The starting design was a 93-residue minibinder against Rpo8, a DNA-directed RNA polymerase subunit from Desulfurococcaceae. How it sat on the target was uncertain, since modelling gave it no reliable placement. All structures and binding effects described here came from computation rather than measurement.

Target sequence: MSIQLECVINGVEDLRMPKVYRVHASCGEVQLDVELHNEVIPKAMLTGKNMRVEVSREKEKCMQHYFCGQGYVVSVGKAGENQRVVISLHGFLVVLKTPSQLGLNPMDQVFIGADFE

Starting binder: SNKIRILLIAIKDPDGKLRKAVEEFLDEVDKNLEKYGAKSADLRKVEDELVISVMTTKPLEEMEELMREYLKDSLVKRGISEEEIKEKVSYFN

Each mutant was made from the best binder so far, called the parent, and compared with it.

## Mutant 1: position 55

Tryptophan in place of Met55 likely won on predicted binding against the starting design. The binder now had a defined pose, with Trp55, on its third strand, resting against target Met17 and Val20. The broad indole ring plausibly suited this nonpolar patch. This mutant became the parent.

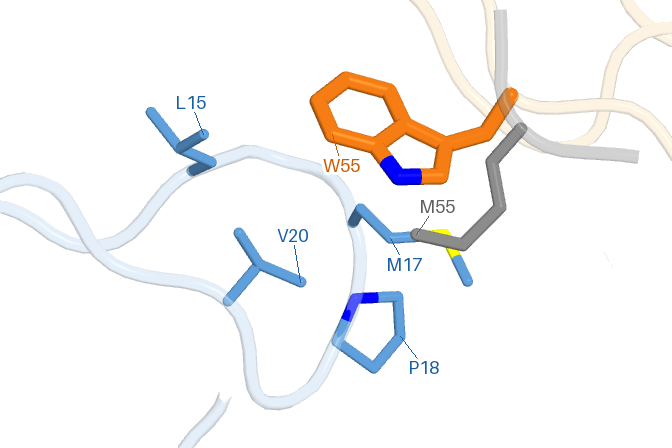
Tryptophan (orange) in place of Met55 (gray), with target Leu15, Met17, Pro18 and Val20 in blue. Only one of the repeated predictions is pictured each time, with dashes for its possible hydrogen bonds; only those that persist from model to model count as bonds in the text.

## Mutant 2: position 40

For predicted binding, glycine in place of Ser40 was highly detrimental. Ser40, on the binder's second strand, had touched target Met17 and hydrogen-bonded to its backbone, whereas the mutant could not be placed reliably. Losing that side chain probably removed an anchor this parent needed.

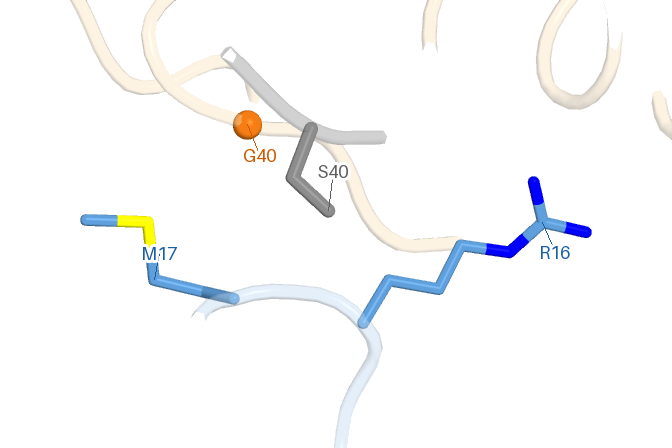
Glycine in place of Ser40, beside target Arg16 and Met17.

## Mutant 3: position 26

With valine in place of Leu26, predicted recognition of the target was far better. Leu26, on the first helix, had made no consistent target contact, and valine only grazed target Arg16. Nearby, binder Asp27 gained a salt bridge to that arginine and Asp30 settled against it, while binder Asp42 lost a hydrogen bond to its backbone. The smaller side chain may have let the helix present its acidic residues better. The substitution was kept.

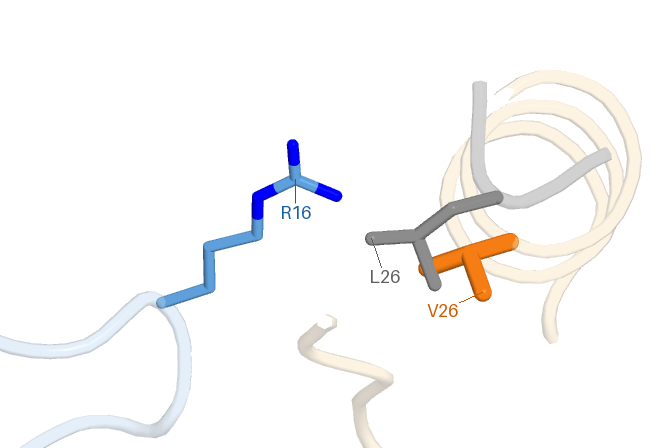
Valine in place of Leu26, near target Arg16.

## Mutant 4: position 40

Given glycine in place of Ser40, the new parent was expected to bind much less strongly. Serine had still supplied packing and a hydrogen bond at target Met17, and without it the pose again became uncertain. The added helix contacts apparently could not compensate.

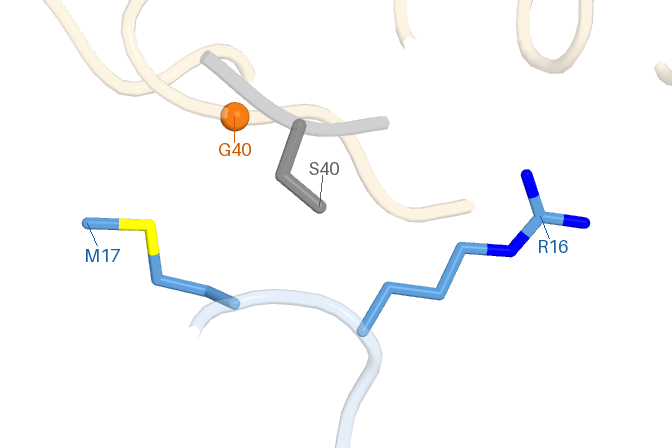
Glycine in place of Ser40, with target Arg16 and Met17.

## Mutant 5: position 93

Against the parent, phenylalanine in place of Asn93 likely lost on predicted binding. The backbone of this last binder residue had hydrogen-bonded to target Tyr72 and Ser88, and only the Tyr72 bond remained. An aromatic ring may have been awkward here, but the contacts did not establish the cause.

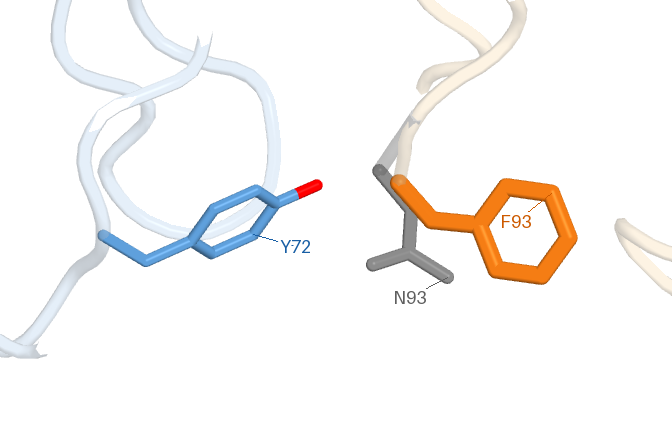
Phenylalanine in place of Asn93, beside target Tyr72.

## Mutant 6: position 53

Tryptophan in place of Ser53 was severely detrimental to modelled binding. The serine, on the third strand, had just brushed target Leu93, and the mutant had no dependable pose. There was probably too little room for so large a ring.

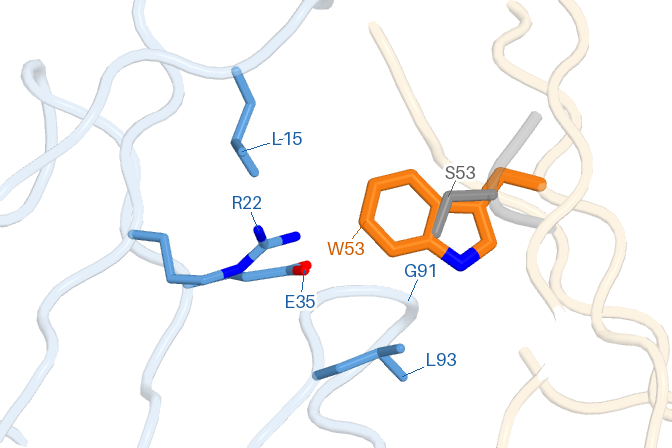
Tryptophan in place of Ser53, among target Leu15, Arg22, Glu35, Gly91 and Leu93.

## Mutant 7: positions 27, 49 and 51

With glutamine in place of both Asp27 and Glu49, and tyrosine in place of Val51, predicted recognition was poorer. The neutral glutamines gave up salt bridges to target Arg16 and Arg84 respectively, although Gln49 kept a hydrogen bond to target Ser75. Tyr51, on the third strand, reached target Val86 as well as Leu93. Elsewhere, binder Arg44 gained a salt bridge to target Glu35, but packing on target Met17 and Gly91 thinned. The lost charge pairs were a plausible cause, though no substitution was tested alone.

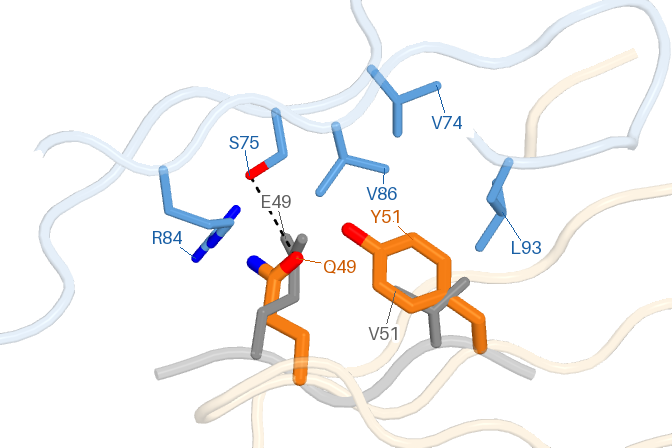
Glutamine in place of Glu49 and tyrosine in place of Val51, with target Ser75, Arg84, Val86 and Leu93.

## Mutant 8: position 6

With serine in place of Ile6, the binder was predicted to bind far more weakly. Isoleucine, on the first strand, had lain against target Gly91 and Phe92, and the mutant had no clear placement. A small polar side chain presumably could not fill that nonpolar site.

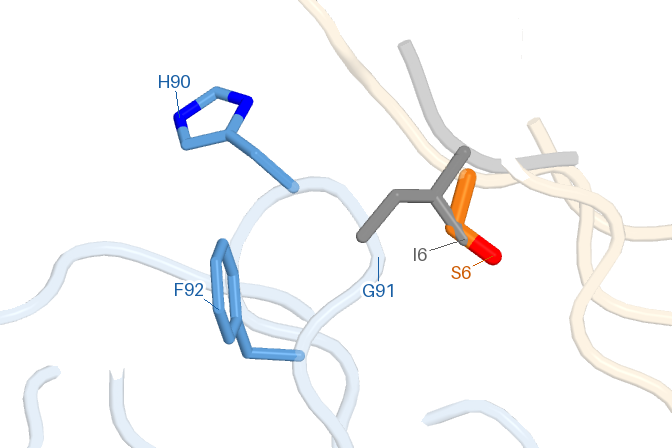
Serine in place of Ile6, near target His90, Gly91 and Phe92.

## Mutant 9: position 46

Leucine in place of Val46 likely beat the parent on predicted binding, by a wide margin. Valine, on the second strand, had contacted target Arg84, Val86 and Val95, while leucine touched only Arg84. Binder Glu47, however, exchanged packing on that arginine for a salt bridge, and binder Asp48 gained a hydrogen bond to the backbone of target Lys78. Although binder Arg44 and Glu49 lost some packing, the neighbouring loop may have seated better. Leu46 was carried forward.

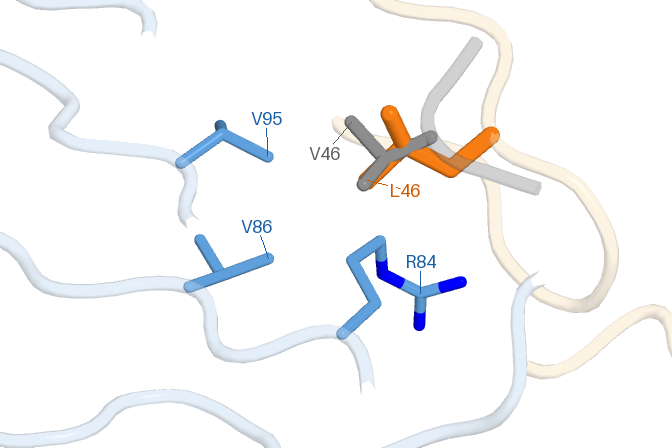
Leucine in place of Val46, with target Arg84, Val86 and Val95.

## Mutant 10: position 41

For computed binding, valine in place of Ala41 was very detrimental. Either residue, on the second strand, touched the target only lightly. Binder Asp42 gained a salt bridge to target Arg16 but lost one to Arg22, and binder Ile4 and Asp30 stopped packing against target Met17 and Arg16 respectively. The branched side chain may have disturbed the fit around this target loop.

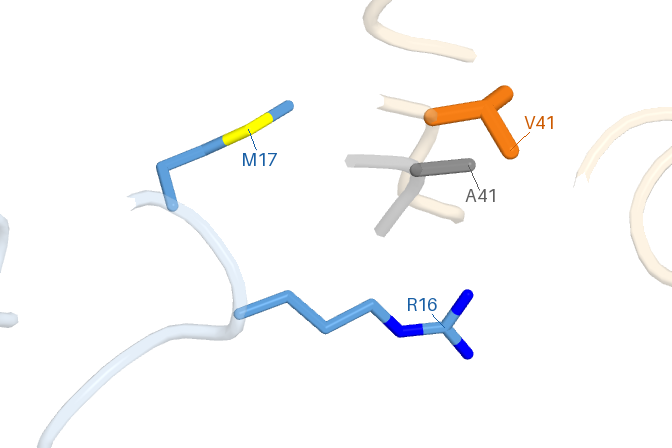
Valine in place of Ala41, beside target Arg16 and Met17.

## Mutant 11: position 40

With glycine in place of Ser40 in the Leu46 parent, predicted recognition was poorer. Position 40 and binder Ile4 both lost contact with target Met17. A pose survived this time, perhaps supported by the contacts around binder Glu47.

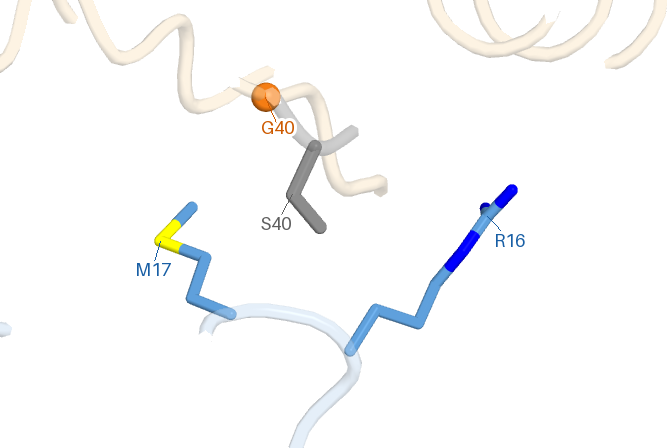
Glycine in place of Ser40, near target Arg16 and Met17.

## Mutant 12: positions 8, 47 and 92

Given histidine in place of Leu8, tyrosine in place of Glu47 and leucine in place of Phe92, the binder was expected to bind much less strongly. In the parent, Leu8 had covered target Gly91 and Leu93, Glu47 had paired with target Arg84 and Lys97, and binder Phe92 had met target Tyr72, Val74 and Met107. The mutant had no reliable pose. Both nonpolar packing and charge pairing probably suffered, but their shares could not be separated.

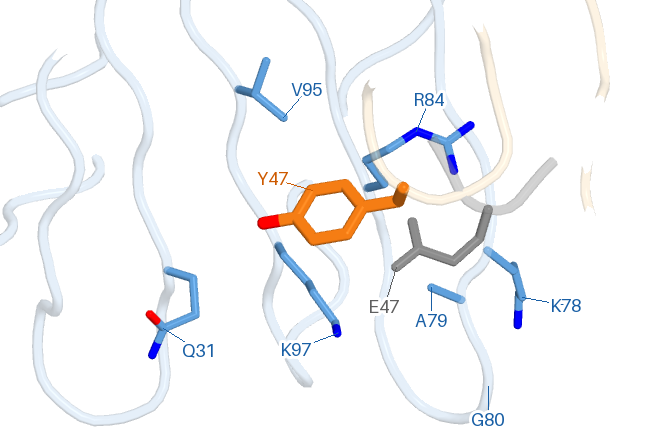
Tyrosine in place of Glu47, with target residues including Ala79, Arg84 and Lys97.

## Mutant 13: position 93

Glutamine in place of Asn93 likely tied with the parent on predicted binding. Its backbone kept the hydrogen bond to target Tyr72 and lost the one to Ser88, which therefore seemed dispensable. The parent was retained.

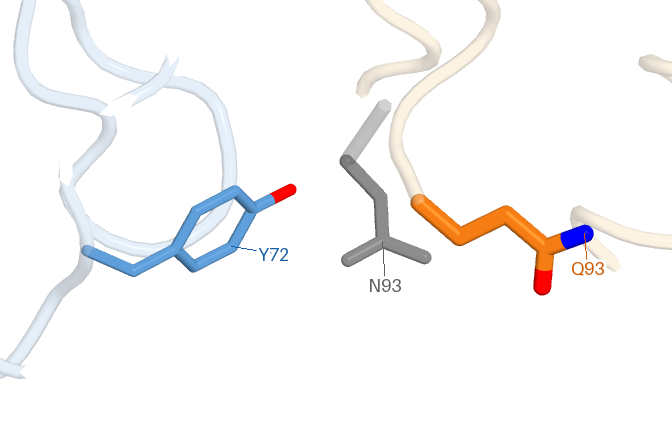
Glutamine in place of Asn93, beside target Tyr72.

## Mutant 14: position 93

For modelled binding, isoleucine in place of Asn93 was about neutral. Again only the backbone bond to target Tyr72 persisted, and a polar side chain appeared unnecessary. Phenylalanine had shown the same contacts, so the missing Ser88 bond did not explain its penalty. Asn93 stayed.

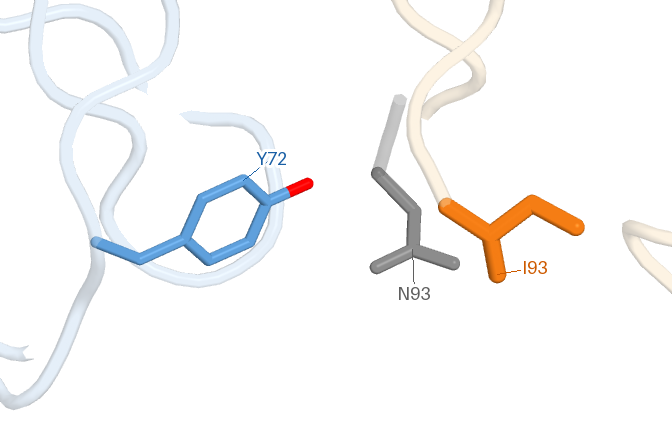
Isoleucine in place of Asn93, beside target Tyr72.

## Mutant 15: position 6

With leucine in place of Ile6, predicted recognition was far poorer. Both isomers lay against target Gly91 and Phe92, so the contacts did not account for the loss. Taken with the serine result, this suggested that isoleucine's shape mattered along with its nonpolar character.

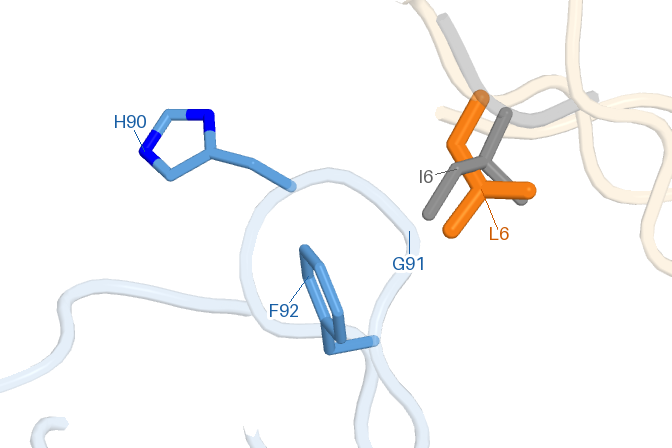
Leucine in place of Ile6, near target His90, Gly91 and Phe92.

## Mutant 16: positions 40, 44 and 55

With glycine in place of Ser40, leucine in place of Arg44 and methionine in place of Trp55, the binder was predicted to bind more strongly. Arg44, on the second strand, had formed a salt bridge with target Asp33 but sat close to the like charge of target Arg22. Leucine instead made nonpolar contact with target Leu93. Met55 kept contact with target Met17 while giving up target Val20 and Phe92.

Gly40 only skimmed the target loop, but binder Ala41 gained a backbone-to-backbone hydrogen bond with target Arg16, and binder Ile6 and Asp42 reached target Met17 and Leu15 respectively. Relief of repulsion and a reseated strand may explain why the combination succeeded where glycine alone had not, though no single substitution could be credited. All three were kept.

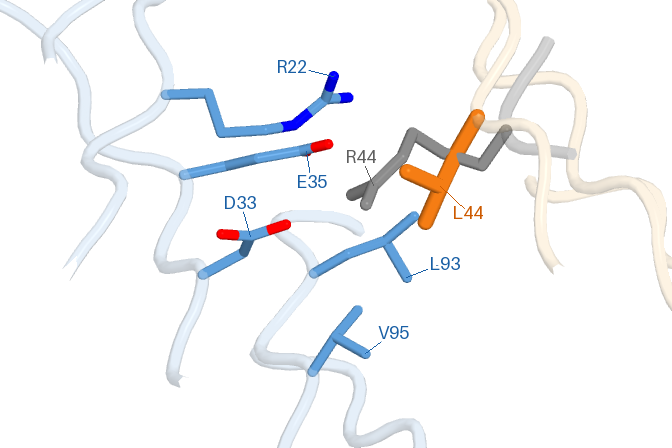
Leucine in place of Arg44, among target Arg22, Asp33, Glu35, Leu93 and Val95.

## The resulting design

Mutant 16 was the best overall, with a confidently modelled interface and far better predicted binding than the start. It differed from the start by Val26, Gly40, Leu44 and Leu46, position 55 having returned to methionine.

Final binder: SNKIRILLIAIKDPDGKLRKAVEEFVDEVDKNLEKYGAKGADLLKLEDELVISVMTTKPLEEMEELMREYLKDSLVKRGISEEEIKEKVSYFN

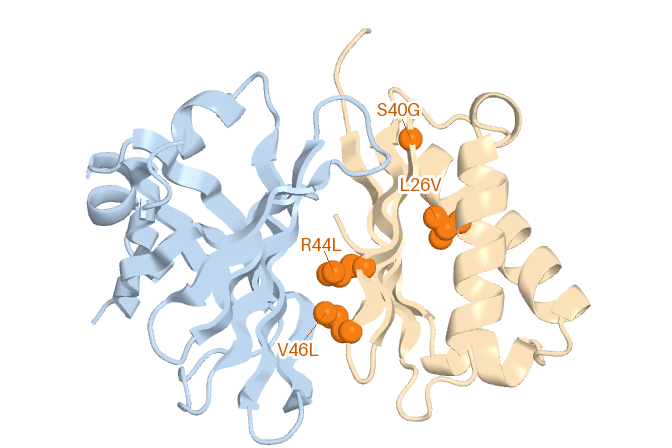
The final complex, with the target pale blue, the binder pale orange and side chains that differ from the start as orange spheres.

The predictions favored a nonpolar binder sheet with acidic residues around it. Ile6 covered target Met17, Gly91 and Phe92, while Leu8, Leu44 and Val51 gathered on target Leu93. Methionine or tryptophan at position 55 met target Met17, and the binder's aromatic Phe92 lay against target Tyr72 and Val74. Binder Asp27, Asp30 and Asp42 engaged target Arg16, and Glu47, Asp48 and Glu49 paired with target Arg84. Val26 and Leu46 each brought a large predicted gain, apparently by positioning these acidic groups. Binder Ala41 and Asn93 contributed through backbone hydrogen bonds.

The predictions argued against serine or even leucine at binder position 6, added bulk at 41 or 53, and phenylalanine at 93. Combinations that removed acidic partners of the target's arginines also fared poorly. At position 40 they favored serine, except when glycine came together with Leu44 and Met55.